# Antibody recognition of a bacterial ABM domain

An arginine projected from a helix of the target, a bacterial ABM domain-containing protein, into the loops of an antibody Fv. There it met acidic side chains that could pair with its charge and hydrophobic ones that could lie along its stem. All structures here were modeled, and the effects on binding are estimates that have not been tested by experiment.

Target sequence: MVIEIATIYVKEEAEVEFVTDFAKGLEVLNRQPGCQGLRWGKRVEPELAYVLEVEWTNIEDHFNFRGTEDYVTFGGFFRQYLSQPPEVVHFEPDN

Starting Fv: VH: EVKLEESGGGLVQPGGSMKLSCAASGFIFSAYAMDWVRQSPEKGLEWVAEITDELEGYAIHYAESVKGRFTVSRDDSKSSVYLQMNSLRAEDTGIYYCSGAVFRYWGQGTLVTVSA VL: QVVLTQSPGIMSASPGEKVTITCSASSSVSPMYWFQQKPGTSPKLWIYSTSNLASGVPARFRGSGSGTSYSLTISRMEAEDAATYYCQQLSSFPFTFGGGTKLEIK

Here is the predicted structure of the unmutated complex.
Amino acid sequence: MVIEIATIYVKEEAEVEFVTDFAKGLEVLNRQPGCQGLRWGKRVEPELAYVLEVEWTNIEDHFNFRGTEDYVTFGGFFRQYLSQPPEVVHFEPDN
Amino acid sequence: EVKLEESGGGLVQPGGSMKLSCAASGFIFSAYAMDWVRQSPEKGLEWVAEITDELEGYAIHYAESVKGRFTVSRDDSKSSVYLQMNSLRAEDTGIYYCSGAVFRYWGQGTLVTVSA
Amino acid sequence: QVVLTQSPGIMSASPGEKVTITCSASSSVSPMYWFQQKPGTSPKLWIYSTSNLASGVPARFRGSGSGTSYSLTISRMEAEDAATYYCQQLSSFPFTFGGGTKLEIK
């Protein structure tokens, strides 16, 4: 099991649209093979950002998703609202 | 129709430099990670480098054998990915493929020969 | 890094014969990818995520396995199946390939 953490930087003027459209995009992500669950929310610290946490059965499930048409569809819901590229990391939980 | 076309290969002396290009069409290039894979009779298929798309942060990874010598880059406005190869060695000889969308798309390859 | 060892390195099979190619990993990986390559052409994704056939791949092909042991099986060999097959792991960088299995038609 692997946890994906994505920090998503959003344009200040687009936050409302981002929240609405990103939620729709997450429906695509949630149905992907190996996606065991996800949660997301606004980062508490300064500078407008959202954090997405995805539980993957294996890291390859995330890599495989990146090669699909659904990945393009997913990104299409919110890509225009980004202020900079997201930061994405994966870790294996110790517990 | 998806098409990837590598160019820039040829003969180069050890210690030399070369830049490979890969031009893409027939898919949304900016949406996918791009990889370089090389092939030689002695080592078979060897993954070289990856540069991800914007949603994955344009992250870059290299095989240990090329770290510090090779630089991967992309230009989404030209639907192109590049491989700058410096300090070339004989063991870098091979056919270099660009590949996209998690190894779903492949170009025809370009031959790189590193020989004195 | 993860080392993938394919077996056999070379084999021949008659038309209609069952063929099994194996890929052994130095540590646990999941899932496994397989590529077909014919002389003078680039590799083609053949099986992804261990058992899913890529578009256009004949139903006689099957992928299976888990952990450190994976296989590609052809239920009935056909002349067009003669090629070199490579396994690949995507569990960790660097994404390593197996050494290949050259499958020839008798």
């Amino acid at each position: 099991m692997v946890i994906e953490i994505a920090t998503i930087y959003v344009k200040e003027e687009a936050e409302v649209e981002f929240v609405t459209d990103f939620a729709k995009g997450l429906e695509v992500l949630n149905r992907q093979p190996g996606c065991q669950g996800l949660r997301w929310g606004k980062r508490v610290e300064p500078e407008l950002a959202y954090v997405l946490e995805v539980e993957w059965t294996n890291i390859e499930d995330h890599f495989n998703f990146r090669g699909t048409e659904d990945y393009v569809t997913f990104g299409g819901f919110f890509r225009q609202y980004l202020s900079q590229p997201p930061e994405v990391v994966h870790f294996e939980p110790d517990n | 129709e998806v098409k990837l076309e590598e160019s820039g290969g040829g003969l180069v002396q050890p210690g030399g430099s070369m830049k490979l290009s890969c031009a893409a069409s027939g898919f949304i290039f900016s949406a996918y990670a791009m990889d370089w894979v090389r092939q030689s009779p002695e080592k078979g298929l060897e993954w070289v480098a990856e540069i991800t798309d914007e949603l994955e942060g344009y992250a870059i990874h290299y095989a240990e054998s090329v770290k510090g010598r090779f630089t991967v880059s992309r230009d989404d406005s030209k639907s192109s990915v590049y491989l700058q190869m410096n300090s070339l060695r004989a063991e870098d000889t091979g056919i270099y493929y660009c590949s996209g969308a998690v190894f779903r798309y492949w170009g025809q390859g370009t031959l790189v020969t590193v020989s004195a | 890094q993860v080392v993938l060892t394919q077996s056999p390195g070379i084999m021949s099979a008659s038309p209609g014969e069952k063929v099994t190619i194996t890929c052994s990993a130095s540590s646990s990986v999941s899932p496994m990818y397989w590529f077909q390559q014919k002389p003078g052409t680039s590799p083609k994704l053949w099986i992804y995520s261990t058992s899913n056939l890529a578009s256009g791949v004949p139903a006689r092909f099957r992928g299976s396995g888990s952990g450190t042991s994976y296989s590609l099986t052809i239920s009935r060999m056909e002349a067009e199946d003669a090629a070199t097959y490579y396994c690949q792991q995507l569990s960790s960088f660097p994404f390593t390939f197996g050494g290949g299995t050259k499958l020839e038609i008798k």

The prefixes H: and L: mark the antibody's heavy and light chains, each numbered sequentially, and unprefixed residues belong to the target. The arginine, R66, lay beside F63 and G67, facing CDR-H3. The light chain met E60 and N64, while CDR-H2 reached from Y71 to P85. Each step was compared with the template, the best design up to that point.

## Step 1: H:V102M

For binding to the target, H:V102M was predicted to be strongly beneficial. In CDR-H3, methionine covered the same residues as valine: F63, R66 and G67. Its longer, flexible side chain probably fitted more closely over the ring, the arginine stem and the backbone exposed at glycine. R66 also switched its salt bridge from H:E50 to H:E56. This design became the template.

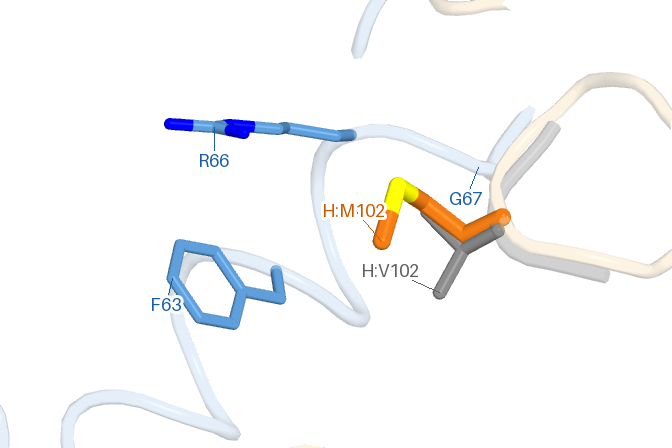
H:V102M near F63, R66 and G67, with the old side chain gray, the new one orange and target residues blue. Only one of the repeated predictions is pictured each time, with dashes for its possible hydrogen bonds; the discussion ignores those that don't recur across predictions.

## Step 2: H:L55Y

The computed verdict on H:L55Y was a large loss. This CDR-H2 leucine had nestled among Y71, G75, F78 and R79. Tyrosine kept Y71 and F78 and reached F74, but left G75 and R79. Neighboring H:E56 lost its hydrogen bond to Y71 and ceded R66 to H:E50. The rigid ring apparently had the wrong shape for this hollow, and the template kept leucine.

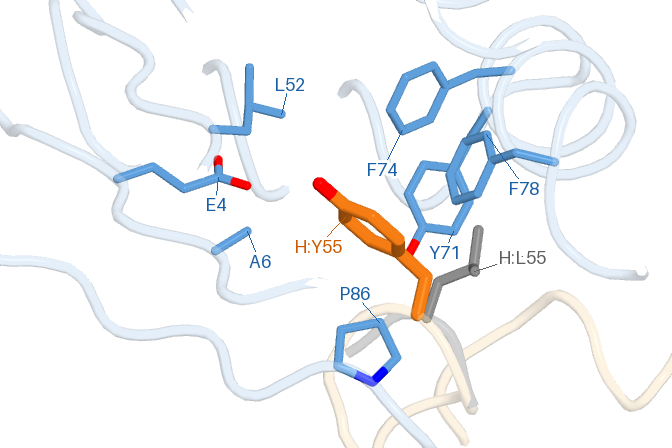
H:L55Y with Y71, F74 and F78 among the surrounding target residues.

## Step 3: L:S91N

With L:S91N, the antibody was expected to bind about as tightly as the template. The CDR-L3 serine had hydrogen-bonded to E60. Asparagine rested against E60 and bonded to it through the backbone, while L:L90 settled against F63. One polar contact seemed to substitute for another, and serine was retained.

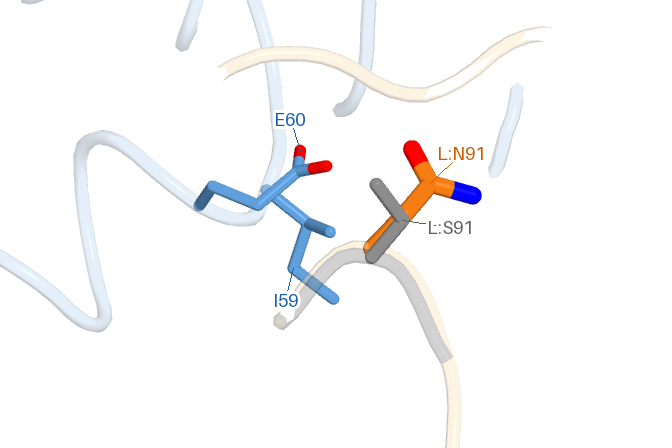
L:S91N beside I59 and E60.

## Step 4: L:S91D

When L:S91D was examined, predicted binding was essentially unaffected. Aspartate brought a negative charge close to E60, ordinarily unfavorable. However, it also packed against E60 and made a backbone hydrogen bond to it, and L:L90 gained contact with the same residue. These contacts may have offset the repulsion. The template was unchanged.

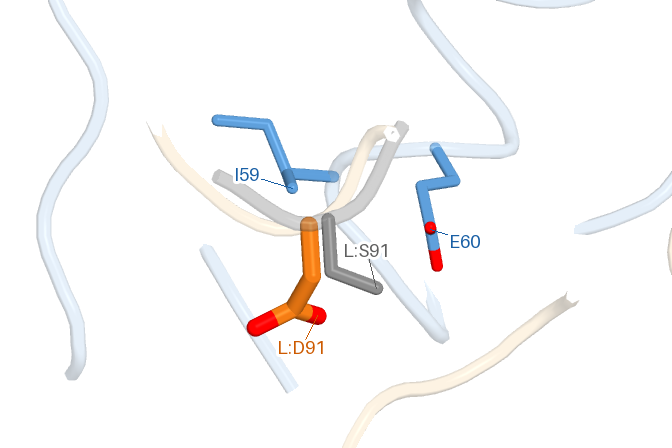
L:S91D beside I59 and E60.

## Step 5: H:A101R + H:M102I + L:L90H

The H:A101R + H:M102I + L:L90H mutations compromised predicted affinity. Arginine added a hydrogen bond to the G67 backbone, and histidine bonded to E60, which leucine had only grazed. Isoleucine, though, lost methionine's contact with G67. The H:R104 bond to N64 and the L:S30 bond to E60 also disappeared, and R66 returned to H:E50. New hydrogen bonds had thus come at the expense of old ones. No single mutation could be blamed, and none was kept.

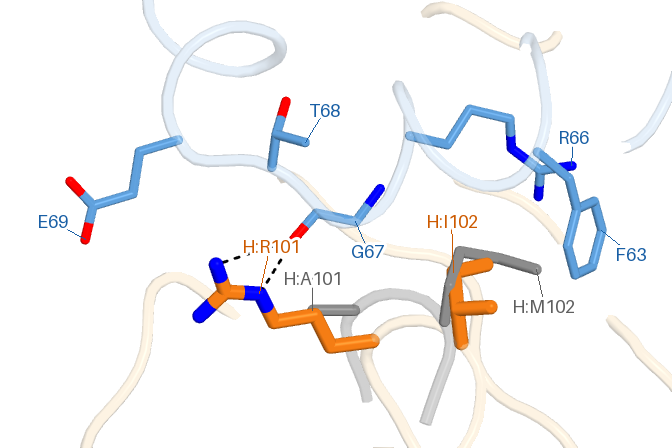
H:M102I and H:A101R near F63, R66, G67, T68 and E69.

## Step 6: H:A31F + H:E54L + H:R104H

For target binding, H:A31F + H:E54L + H:R104H was modeled as highly detrimental. Phenylalanine extended the CDR-H1 contact from V72 to G76 and R79, and leucine added R79 and L82 to the contact with P85. Histidine still touched G67 but lacked arginine's hydrogen bonds to N64 and the G67 backbone. H:Y32 also lost its hold on R66 and the T68 backbone. The added hydrophobic contact apparently could not repay these losses, and the set was discarded.

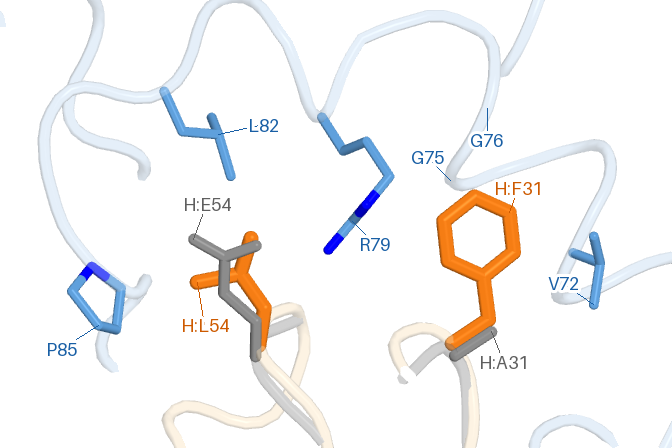
H:A31F and H:E54L near V72, G76, R79, L82 and P85.

## Step 7: L:L90F

The computed verdict on L:L90F was neutral. Phenylalanine lay against E60 and F63, which the CDR-L3 leucine had scarcely reached, and H:E50 gained a salt bridge with R66. The contacts did not explain why this brought no benefit. Leucine stayed.

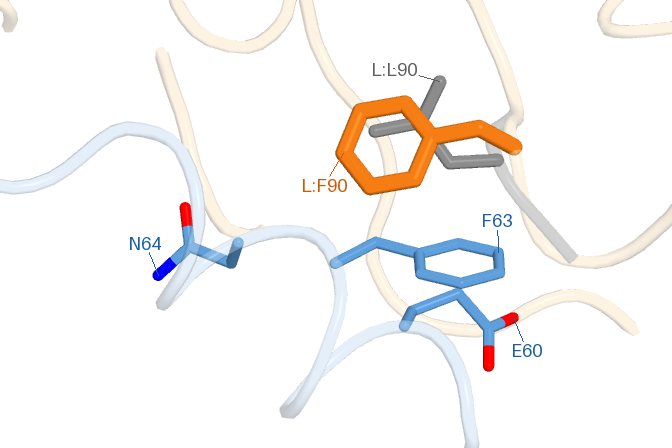
L:L90F near E60, F63 and N64.

## Step 8: L:S30Y + L:L90A + L:S91T

With L:S30Y + L:L90A + L:S91T, the antibody was expected to bind more loosely. Tyrosine in CDR-L1 touched N58 but gave up serine's backbone hydrogen bond to E60. Threonine lost the other serine's bond to E60, and alanine, like leucine, made little contact. In the heavy chain, H:M102 left G67 and H:R104 released N64. The weakened grip on E60 was a plausible cause, though not an isolated one. The template stood.

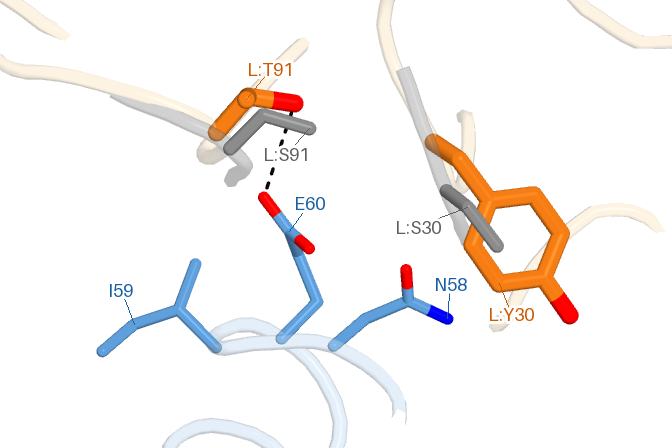
L:S30Y and L:S91T near N58, I59 and E60.

## Step 9: H:E56F

When H:E56F was examined, predicted binding was greatly diminished. Despite lying near the like-charged E4, this CDR-H2 glutamate had hydrogen-bonded to H62 and Y71 and formed a salt bridge with R66. Phenylalanine packed against those three partners and V88, but could supply none of the bonds. Although H:E50 took over R66, covering this polar cluster with a nonpolar ring was probably costly. Glutamate was retained.

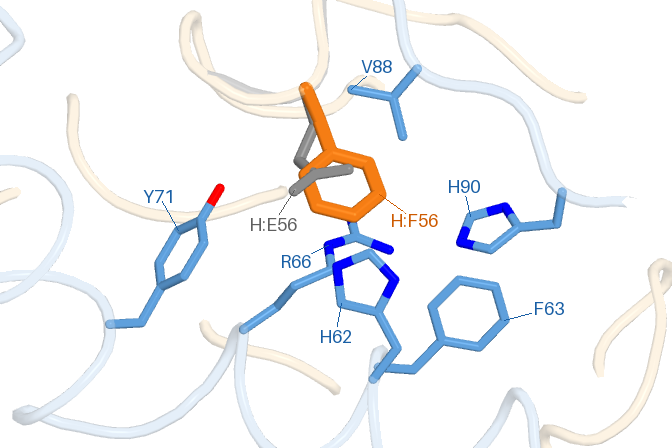
H:E56F among H62, R66, Y71 and V88.

## Step 10: H:L55M

The H:L55M mutation severely compromised predicted affinity. Methionine kept G75, F78 and R79 and stretched to L82 and P86, but left Y71. As with tyrosine here, R66 passed from H:E56 to H:E50. Both results suggested that leucine's compact, branched shape mattered more than hydrophobicity or reach, so leucine remained.

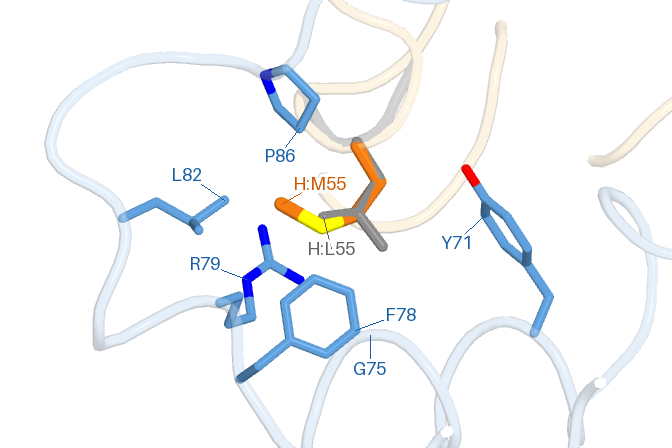
H:L55M near Y71, G75, F78, R79, L82 and P86.

## Step 11: H:I28T + L:S30G + L:F93Y

For binding to the target, H:I28T + L:S30G + L:F93Y was predicted to be beneficial. Threonine only brushed V72, as isoleucine had, and tyrosine grazed R66 where phenylalanine had made no steady contact. Glycine preserved the backbone hydrogen bond to E60, and adjacent L:P31 gained contact with N58. Glycine may have let CDR-L1 settle closer, but these small changes did not clearly explain the gain. All three mutations entered the template.

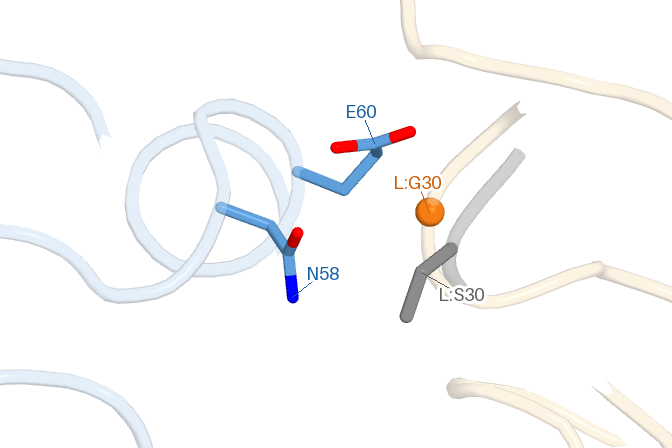
L:S30G near N58 and E60.

## Step 12: H:E54L

The computed verdict on H:E54L, now tested alone, was neutral. In the current template, this CDR-H2 glutamate formed a salt bridge with R79 and touched P85. Leucine gave up the bridge, kept P85 and added L82, apparently an even exchange. This hinted that the loss in step 6 had involved the other mutations. Leucine was not adopted.

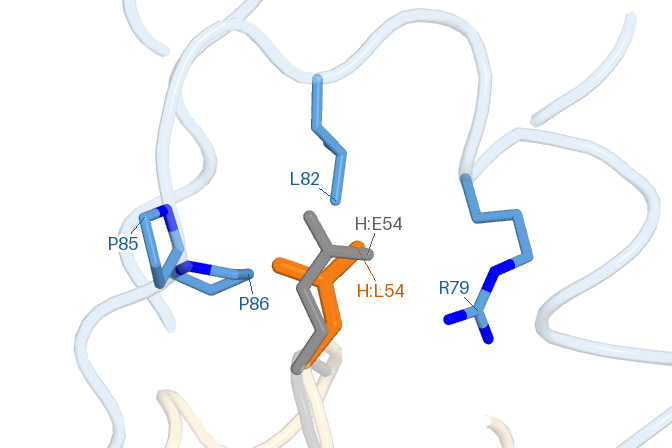
H:E54L near R79, L82, P85 and P86.

## Step 13: H:E54Y

With H:E54Y, the antibody was expected to bind more tightly. Tyrosine also gave up the salt bridge, but spread across R79, L82, Q84 and P85 and hydrogen-bonded to the Q84 backbone. H:S30 gained a backbone bond to R79, while H:L55 traded contact with Y71 for G75. A broad ring with a polar tip seemed to suit this loop better than glutamate or leucine. This design became the template.

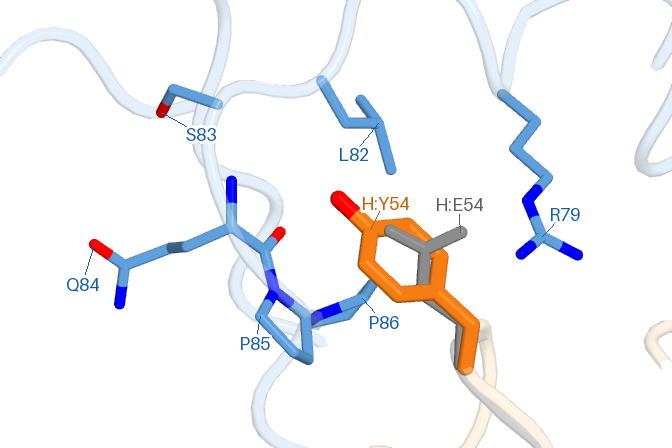
H:E54Y against R79, L82, Q84 and P85.

## Step 14: H:D53I + H:R104Y + L:P31N

When H:D53I + H:R104Y + L:P31N was examined, predicted binding fell sharply. Isoleucine still touched Y71 but could not reproduce aspartate's hydrogen bond. Tyrosine made no lasting contact, forfeiting arginine's bonds to N64 and G67. Asparagine replaced proline's packing on N58 and E60 with a backbone bond to E60. L:S49 picked up N64, but H:Y32 lost R66 and T68, as in step 6, where H:R104 had also been replaced. The individual costs could not be separated, and the set was dropped.

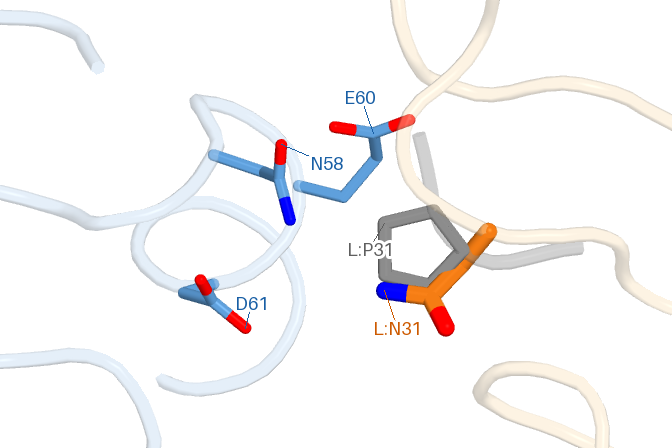
L:P31N near N58, E60 and D61.

## Step 15: H:Y54E + H:A101G + L:L90K

The H:Y54E + H:A101G + L:L90K mutations greatly compromised predicted affinity. The restored glutamate touched only P85, without regaining its salt bridge. Glycine nearly lost alanine's contact with G67, and lysine remained as peripheral as leucine. Contacts from CDR-H1 to R66, V72 and R79 also lapsed. Given step 13, removing the tyrosine probably accounted for part of the loss. The template was kept.

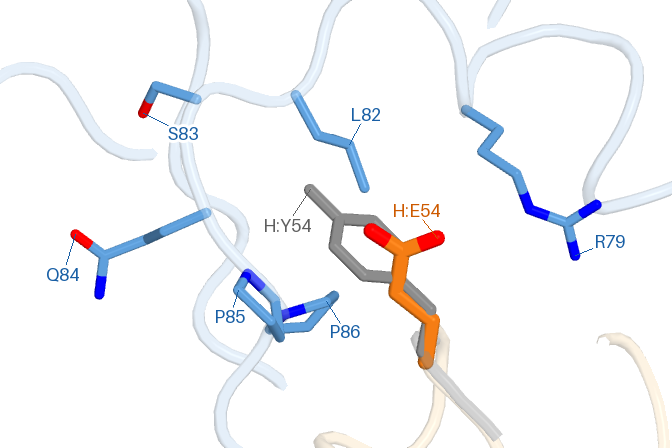
H:Y54E near R79, L82, Q84 and P85.

## The final design

The best design came from step 13 and carried H:I28T + H:E54Y + H:V102M + L:S30G + L:F93Y. It was predicted to bind far better than the starting Fv, with a confidently modeled interface.

Final Fv: VH: EVKLEESGGGLVQPGGSMKLSCAASGFTFSAYAMDWVRQSPEKGLEWVAEITDYLEGYAIHYAESVKGRFTVSRDDSKSSVYLQMNSLRAEDTGIYYCSGAMFRYWGQGTLVTVSA VL: QVVLTQSPGIMSASPGEKVTITCSASSSVGPMYWFQQKPGTSPKLWIYSTSNLASGVPARFRGSGSGTSYSLTISRMEAEDAATYYCQQLSSYPFTFGGGTKLEIK

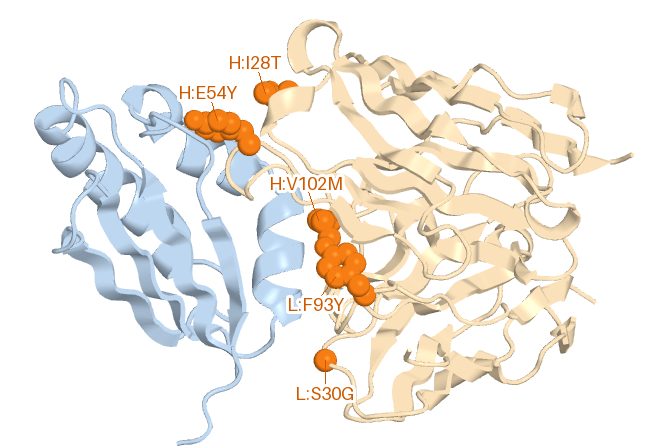
The final complex, with the target pale blue, the antibody pale orange and side chains that differ from the start shown as orange spheres.

## What the target asks of a binder

The predictions favored a hydrophobic side chain of a particular shape at each of three sites: flexible methionine at H:102 over F63, R66 and G67, branched leucine at H:55 beside G75 and F78, and tyrosine at H:54 along R79, L82, Q84 and P85.

Between these sites they favored polar partners, most clearly H:E56 among H62, R66 and Y71. The best model also paired H:E50 with R66, H:D53 with Y71, H:Y32 with the T68 backbone and H:R104 with N64 and G67, although these were never tested singly. At E60, it used hydrogen bonds from L:G30 and L:S91. Position L:91 tolerated asparagine or aspartate, and L:90 tolerated phenylalanine, without predicted gain.

The predictions argued against tyrosine or methionine at H:55, a nonpolar ring at H:56, and combinations that broke the hydrogen bonds to E60, N64 or the G67 and T68 backbone. Added contact tended to be favored only when this polar network survived.